# Designing a nanobody against demethylmenaquinone methyltransferase

The target was demethylmenaquinone methyltransferase from the PVC group.

Target sequence: MSQPVDLNDNAWMSSVDGKREYNKALFAVVAAKYDFVTKALSLGRDQAWKRKLIAALPELPTPRCLDLASGTGDVAFALADRYPQGLIIGLDLSEEMLDVARVRQNQDNVAFQLGDMAETGIQSGSIDIVTGSYALRNAACLDAALDEIARVLRPGGYAAFLDFSKPKNRFIQVIQNGVLTLWGSFWGLMLHQKPSTYAYIAKSLRQFPDRGTLHEMIRERGFTDLKSSRFYFGTLELVVFQAPPAP

Starting nanobody, numbered sequentially along the chain: QVQLVESGGGLAKPGGSLRLSCVATGTIFYIIRMGWYRQAPGKDRELVAEIFLSGRTTYADSVKGRFTISRDDAKNAVYLQMSDLKSEDTAVYYCNIDAHSLASGPPTREDYWGQGTRVTVSS

Backbone model:
Amino acid sequence: MSQPVDLNDNAWMSSVDGKREYNKALFAVVAAKYDFVTKALSLGRDQAWKRKLIAALPELPTPRCLDLASGTGDVAFALADRYPQGLIIGLDLSEEMLDVARVRQNQDNVAFQLGDMAETGIQSGSIDIVTGSYALRNAACLDAALDEIARVLRPGGYAAFLDFSKPKNRFIQVIQNGVLTLWGSFWGLMLHQKPSTYAYIAKSLRQFPDRGTLHEMIRERGFTDLKSSRFYFGTLELVVFQAPPAP
Amino acid sequence: QVQLVESGGGLAKPGGSLRLSCVATGTIFYIIRMGWYRQAPGKDRELVAEIFLSGRTTYADSVKGRFTISRDDAKNAVYLQMSDLKSEDTAVYYCNIDAHSLASGPPTREDYWGQGTRVTVSS
Repeated sequence: MSQPVDLNDNAWMSSVDGKREYNKALFAVVAAKYDFVTKALSLGRDQAWKRKLIAALPELPTPRCLDLASGTGDVAFALADRYPQGLIIGLDLSEEMLDVARVRQNQDNVAFQLGDMAETGIQSGSIDIVTGSYALRNAACLDAALDEIARVLRPGGYAAFLDFSKPKNRFIQVIQNGVLTLWGSFWGLMLHQKPSTYAYIAKSLRQFPDRGTLHEMIRERGFTDLKSSRFYFGTLELVVFQAPPAP
Repeated sequence: QVQLVESGGGLAKPGGSLRLSCVATGTIFYIIRMGWYRQAPGKDRELVAEIFLSGRTTYADSVKGRFTISRDDAKNAVYLQMSDLKSEDTAVYYCNIDAHSLASGPPTREDYWGQGTRVTVSS
């Protein structure tokens, strides 16, 4: 019998299994209000950033796309709209989030699957484009997630990720973390009577590598042509990179 | 190579039932759309039913309420349950899929067709 997850307990964020169970429990709670909360936390800019993610991807006629931590489907649907002859697989750990995505769906080339971004079950080298919005920060083990991205991408394939970014300056980190904690706690209290419900962004960001370290972790796996765009005073980063070509 | 193997056709009486099956084999990654077409003697091939990866279905007006399409993605199979058969349902039924193939190179998406299975409805 699995341990019940206490959303107020930071110990869950310090281990791979704990973080996985924390995220699963969290997104089960928030699934119904996710779109509203995403708008509130981003001050209405989330959709514009996701459009920039999509615009950064290459022109391909029939790409096979994998959207990690697909949630309620925003990025998956945008991929389907850009690539109407492509295949989009949206992967998320939360069946509750995927249930919302399936209700919203009106594209015929999207499949939503329950799964872990660190162990997708997708055949090696079979994916042309991997995406994720707010995915890498939520990974239970970032190294495993990056290894899986490298495994599933075909030679020359693209990856694009949008997430909160951790600056190098420790004073700015503290201020950023404080603002995110207060704002998330406010909405968690307002919508679910539990301030910790949406403060998880700040919690997970404290454990996330800084921007420079993240880029090195990406390059260590052989990824090339890494391009970084920053938004919202450096609190958001869009990272685009490419699997090396075939030898 | 991708091959489609149809089965389940044959002779039926009016009001009877048949279940068509089509199994795709070969280097298939994901099947976007699976469907059944039919061609009666002297007539053009027409769509009977289709089912998308999303689970959405489309039926010809002449078969709505009588035929049911379903898919099994683990087996790469599509099924057509035909009920309340009528003489005008007599035709050769063709399985058709629209799929991404497994390839290490640039992505490919192609149509594949079965050889057809005959359905005859007569007293």

All structures, and all gains or losses in binding, were computed rather than measured.

## CDR2 and CDR3

The first candidate carried the nanobody mutations Leu53Tyr and Arg56Lys, and its predicted affinity fell sharply. Leu53 had rested against target Val110 and Ala111, while Arg56 formed a salt bridge with target Asp108. Lysine preserved the charge, but the candidate could not be placed reliably, leaving the cause unclear. The starting design remained the current lead.

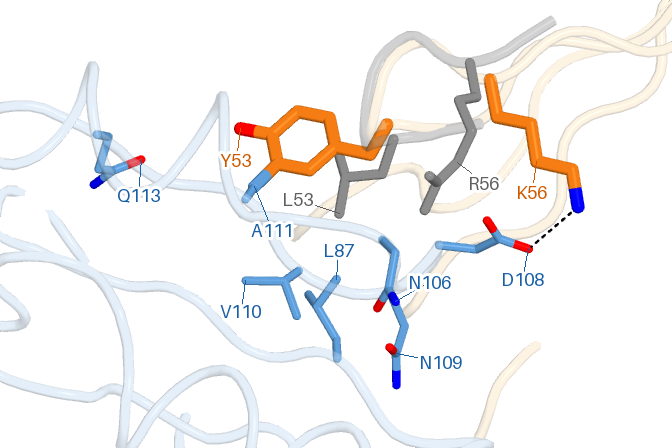
Leu53Tyr and Arg56Lys near target Asp108, Val110 and Ala111, with old side chains gray, new ones orange and target residues blue. Here and below, any dashes link polar atoms that lie close in one sampled model; the discussion ignores those that don't recur across predictions.

Leu53Ile, Ala103Asp, Pro106Ala and Pro107Ser together improved predicted binding. Ile53 kept the contact with target Ala111 and traded Val110 for Asn109. Ser107 retained proline's backbone hydrogen bond to target Thr62 and added another to that residue's backbone, plausibly because serine offers donors that proline lacks. Asp103 lost alanine's backbone hydrogen bond to target Arg64 and, like Ala106, only grazed it, but the binder's Ser101 gained such a bond. All four mutations were carried forward, their separate contributions unknown.

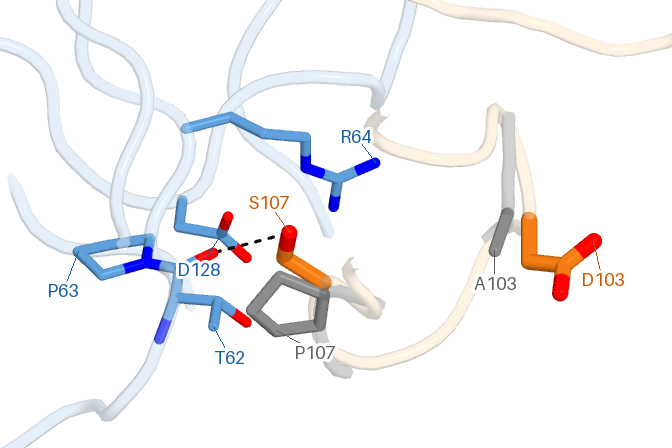
Pro107Ser and Ala103Asp beside target Thr62, Pro63, Arg64 and Asp128.

## CDR1 and the flanking loops

A candidate combining Phe29Met, Ile53Phe, Gly105Tyr and Ser107Lys scored far below the current lead. Phe29 had nestled among target Leu87, Ile89, Ile122, Ile127, Arg64 and Ser126, a largely hydrophobic patch well suited to an aromatic ring. In the shifted pose, Met29 made no lasting contact, and positions 105 and 107 lost their hydrogen bonds to target Arg64 and Thr62. Phe53 touched more of the target than isoleucine had, which apparently could not compensate.

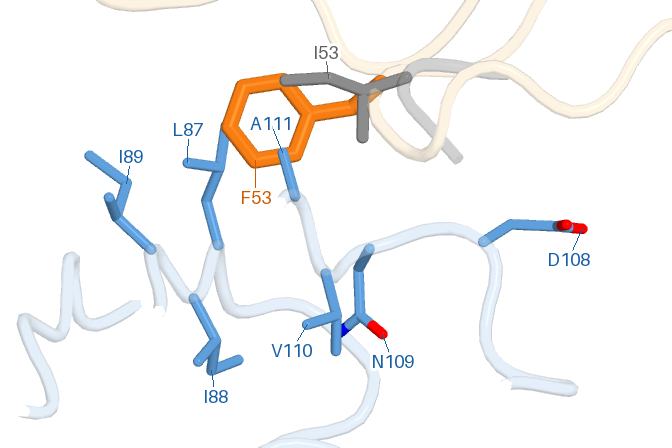
Ile53Phe near target Leu87, Ile89, Asn109, Val110 and Ala111.

With Phe29Ser and Thr108Arg, predicted affinity fell. Ser29 replaced the ring's broad packing with a hydrogen bond to target Arg64, while position 108 only brushed target Thr62 before and after. The binder's Ser101 and Gly105 also lost their bonds to Arg64. A small polar side chain was probably a poor exchange for hydrophobic burial.

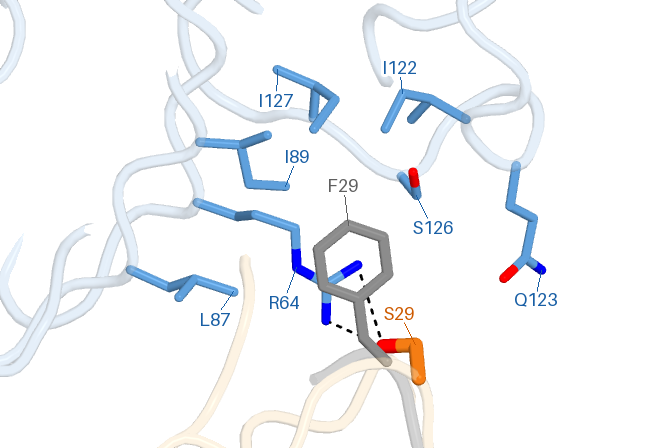
Phe29Ser among target Arg64, Leu87, Ile89, Ile122 and Ile127.

Predicted binding was reduced by Leu102Ser and Thr108Ala. Position 102 stayed in faint contact with target Arg64 and Gln123, and Ala108 lost a marginal contact with target Thr62. The effect may have been indirect: the binder's Gly105 and Ser107 lost hydrogen bonds to Arg64 and the Thr62 backbone, although Ser107 gained one to target Asp128.

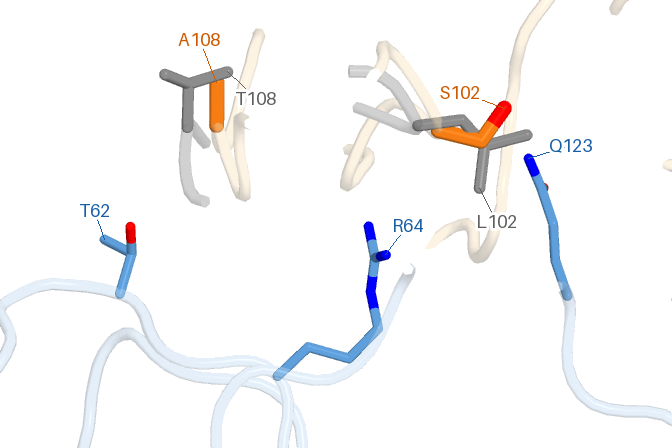
Leu102Ser and Thr108Ala near target Thr62, Arg64 and Gln123.

Phe29Tyr with Ser107Tyr made the nanobody much less likely to bind, by the model, and no dependable pose emerged. Tyr29 would bring a hydroxyl to the hydrophobic patch, and Tyr107 a bulky ring to where serine had bonded to target Thr62. Either could have disturbed the fit.

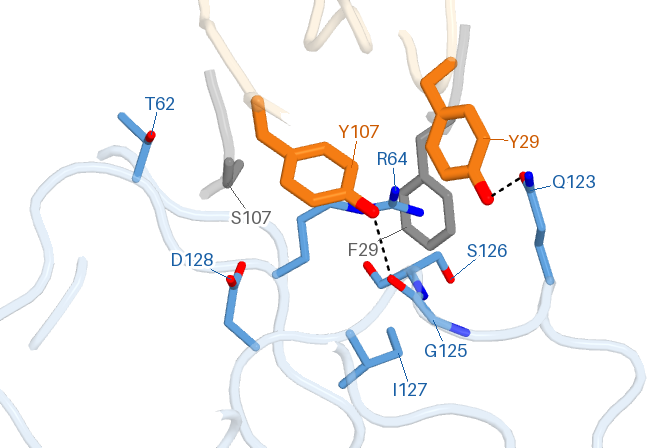
Phe29Tyr and Ser107Tyr with target Thr62, Arg64, Ser126, Ile127 and Asp128.

## Positions in and around CDR1 and CDR3

Predicted affinity rose with Met34Ala and Asp111Asn. Neither position made a stable target contact before or after. Elsewhere, the binder's Ile53 reached target Leu87, and His100 and Arg109 gained hydrogen bonds to target Thr62, though His100 lost some packing. The loops may have settled differently, but the contacts offered no direct explanation. This candidate became the current lead.

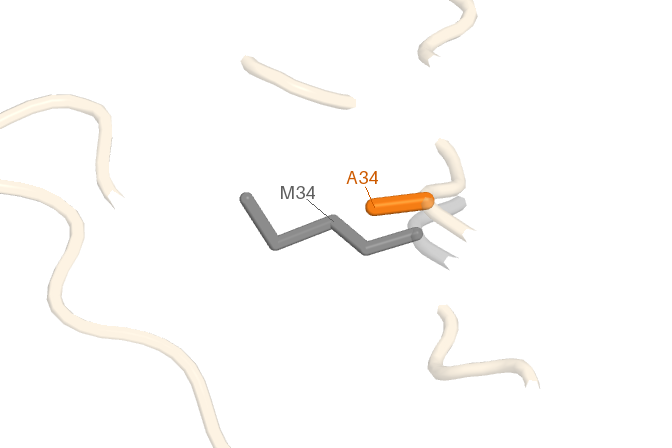
Met34Ala, with no target residue close enough to be drawn.

The combination of Phe29Trp, Ser54Asn, Arg56Tyr and Thr108His scored far below that lead and gave no reliable complex. Ser54 had made a backbone-to-backbone hydrogen bond with target Asp108, whereas Thr108 was peripheral. Tyrosine could not reproduce Arg56's salt bridge to the same aspartate, and tryptophan may have been too large for the site around target Leu87 and Ile89.

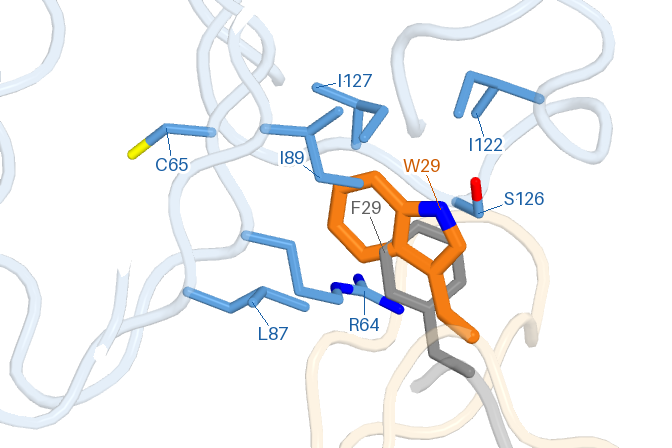
Phe29Trp, superimposed on the earlier pose, among target Arg64, Leu87, Ile89 and Ile127.

Phe29Ile, Ser54Asp, His100Trp and Gly105Asp greatly reduced predicted binding, leaving the pose uncertain. Besides removing the ring at 29, they put a negative charge at a position adjoining target Asp108, inviting repulsion. They also enlarged His100, which had bonded to the target's Thr62 backbone and leaned on Arg64. Gly105 had only skimmed target Arg154.

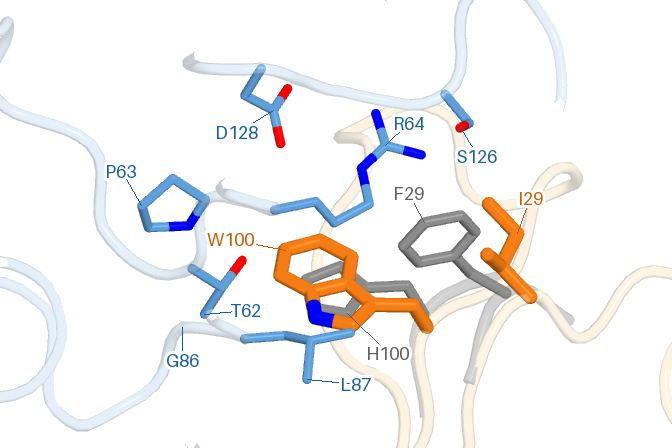
His100Trp and Phe29Ile, overlaid on the earlier pose, near target Thr62, Arg64 and Leu87.

Predicted affinity dropped steeply for Phe29Thr, Leu102Tyr, Ser107Phe and Arg109Thr. The nanobody adopted a different pose, with Thr29 and Tyr102 making no persistent contact. Position 107 left target Arg64 for Gln113 and Gly121 to Gln123, while position 109 moved from target Thr62 and Gln85 to Arg64 and Leu87. These new contacts seemed a poor substitute for the original arrangement.

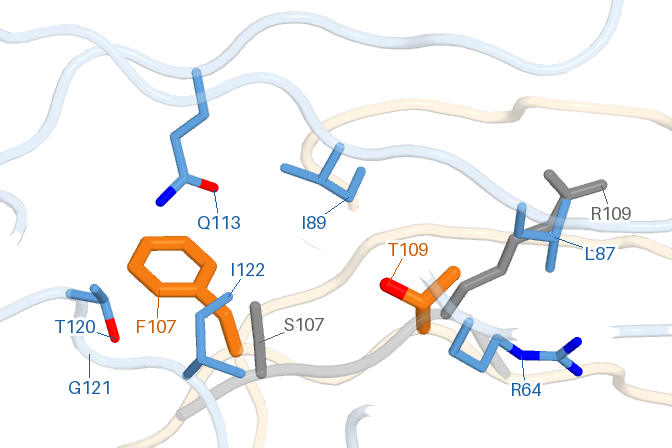
Ser107Phe and Arg109Thr near target Arg64, Leu87, Gln113 and Ile122, with the old binder laid onto the new pose.

## The surface around target Leu87 and Asp108

The candidate with Ile32Leu and Phe52Gly was, by the model, far less likely to bind. Position 32 moved from target Leu87 to Asn109, and glycine lost Phe52's packing against target Asp108. The binder's unchanged Phe29 also lost touch with target Ile122 and Ile127, suggesting that the disturbance spread to the hydrophobic patch.

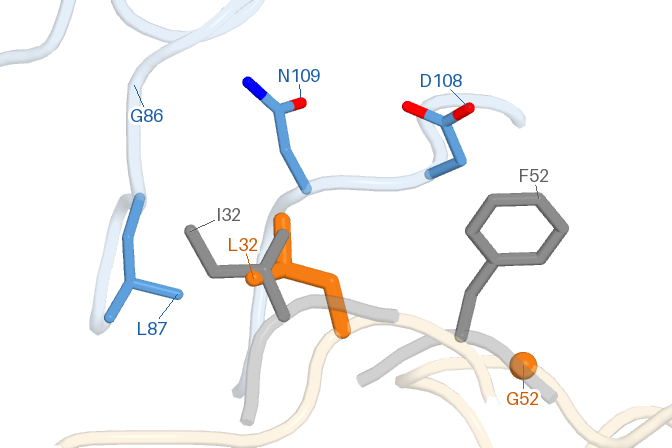
Ile32Leu and Phe52Gly beside target Leu87, Asp108 and Asn109.

Predicted binding was greatly reduced by Phe29Ile and Phe52His, with no trustworthy pose. Isoleucine remained hydrophobic but lacked the flat ring that had spanned the patch around target Ile89. Histidine offered a smaller, more polar ring where Phe52 had met target Asp108. Their effects could not be separated.

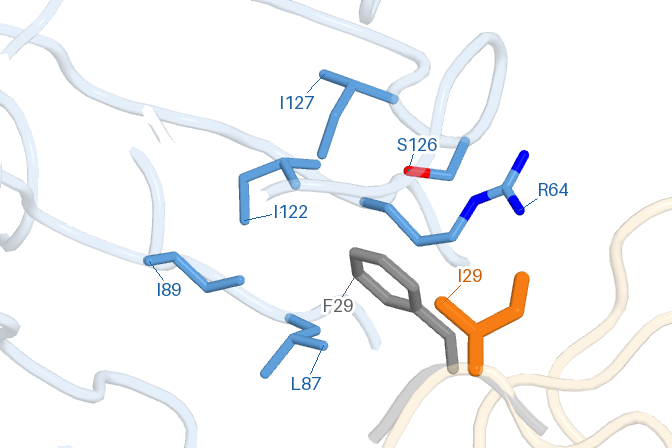
Phe29Ile, placed on the earlier pose, among target Leu87, Ile89, Ile122 and Ile127.

Phe52Ile paired with Ser54Tyr scored far below the current lead. Both original residues had lain against target Asp108. Losing one ring and introducing another at a compact serine may have spoiled that fit, although the model found no convincing pose to confirm it.

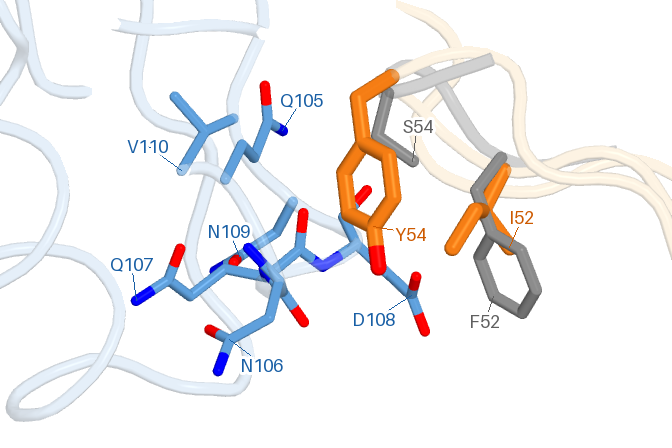
Ser54Tyr and Phe52Ile, superimposed on the earlier pose, near target Gln107, Asp108 and Asn109.

For Tyr30Arg, Ile32Met, Arg56His and Thr108Ile, predicted affinity fell a long way and the placement was unresolved. Tyr30 had covered target Leu87 and Ile89, an unpromising surface for a charge, and Ile32 had also touched Leu87. The shorter, mostly neutral His56 was unlikely to preserve the salt bridge to target Asp108. Thr108 had contributed little direct contact.

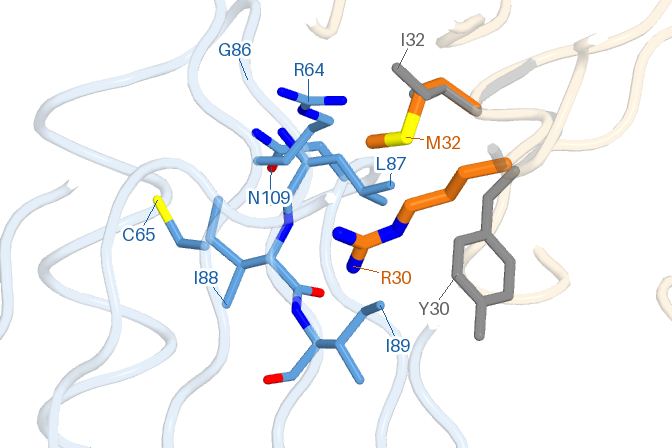
Tyr30Arg and Ile32Met, overlaid on the earlier pose, beside target Leu87, Ile89 and Asn109.

Ile32Val and Glu110Asp raised predicted affinity. The smaller, still β-branched valine kept target Leu87 and added Asn109, while position 110 stayed clear of the target. The binder's His100 regained packing against target Thr62 and Gly86 and bonded to the Gln85 backbone, though it and Arg109 each lost a hydrogen bond to Thr62. A better fit at 32 was plausible, but was not tested alone. Both mutations were kept.

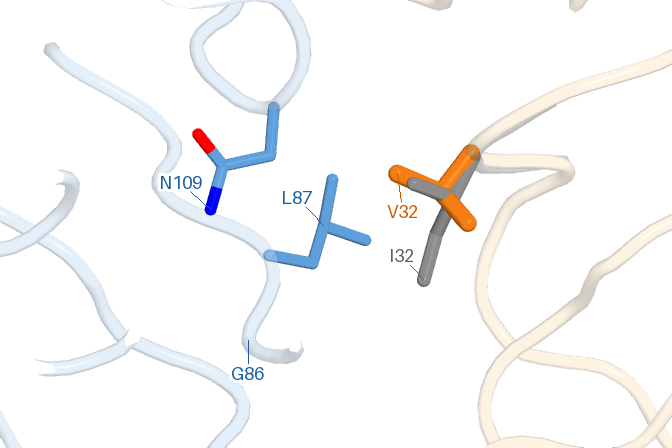
Ile32Val beside target Gly86, Leu87 and Asn109.

## The resulting interface

That candidate was the best overall, with a confidently modelled interface and predicted binding far above the starting design. It carried Ile32Val, Met34Ala, Leu53Ile, Ala103Asp, Pro106Ala, Pro107Ser, Glu110Asp and Asp111Asn.

Final sequence: QVQLVESGGGLAKPGGSLRLSCVATGTIFYIVRAGWYRQAPGKDRELVAEIFISGRTTYADSVKGRFTISRDDAKNAVYLQMSDLKSEDTAVYYCNIDAHSLDSGASTRDNYWGQGTRVTVSS

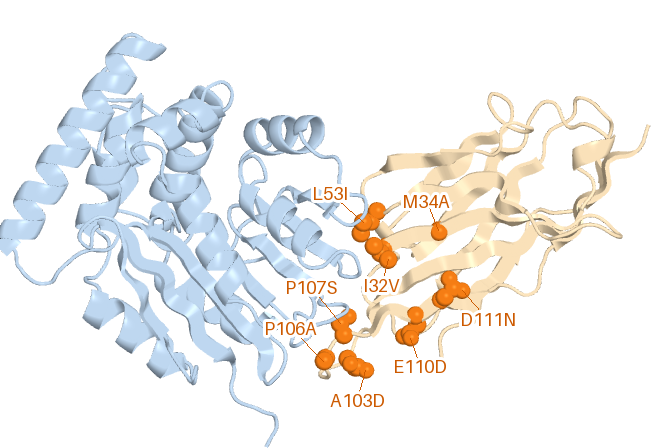
The final complex, with the target pale blue, the binder pale orange and the side chains that differ from the start as orange spheres.

The predictions favored aromatic cover for the target's hydrophobic patch, with binder Phe29 reaching Leu87, Ile89, Ile122 and Ile127, and binder Tyr30 sharing Leu87 and Ile89 while bonding to Gln113. Every candidate that replaced Phe29 scored lower, though always with other mutations present. Beside these rings, branched aliphatic residues, Val32 and Ile53, suited target Leu87 and Asn109.

Around target Asp108, the model favored a ring at binder position 52, a small serine at 54 and arginine at 56 for the salt bridge. Along target Thr62, Arg64 and Gln85, it favored a CDR3 rich in hydrogen bonds, supplied by His100, Ser107, Arg109 and the backbones of residues 101, 103 and 105.

Since mutations were always combined, the cautions remain inferences. The predictions argued against replacing the rings at binder positions 29, 30 and 52, giving up Arg56, or placing bulky side chains at 53, 54 and 107.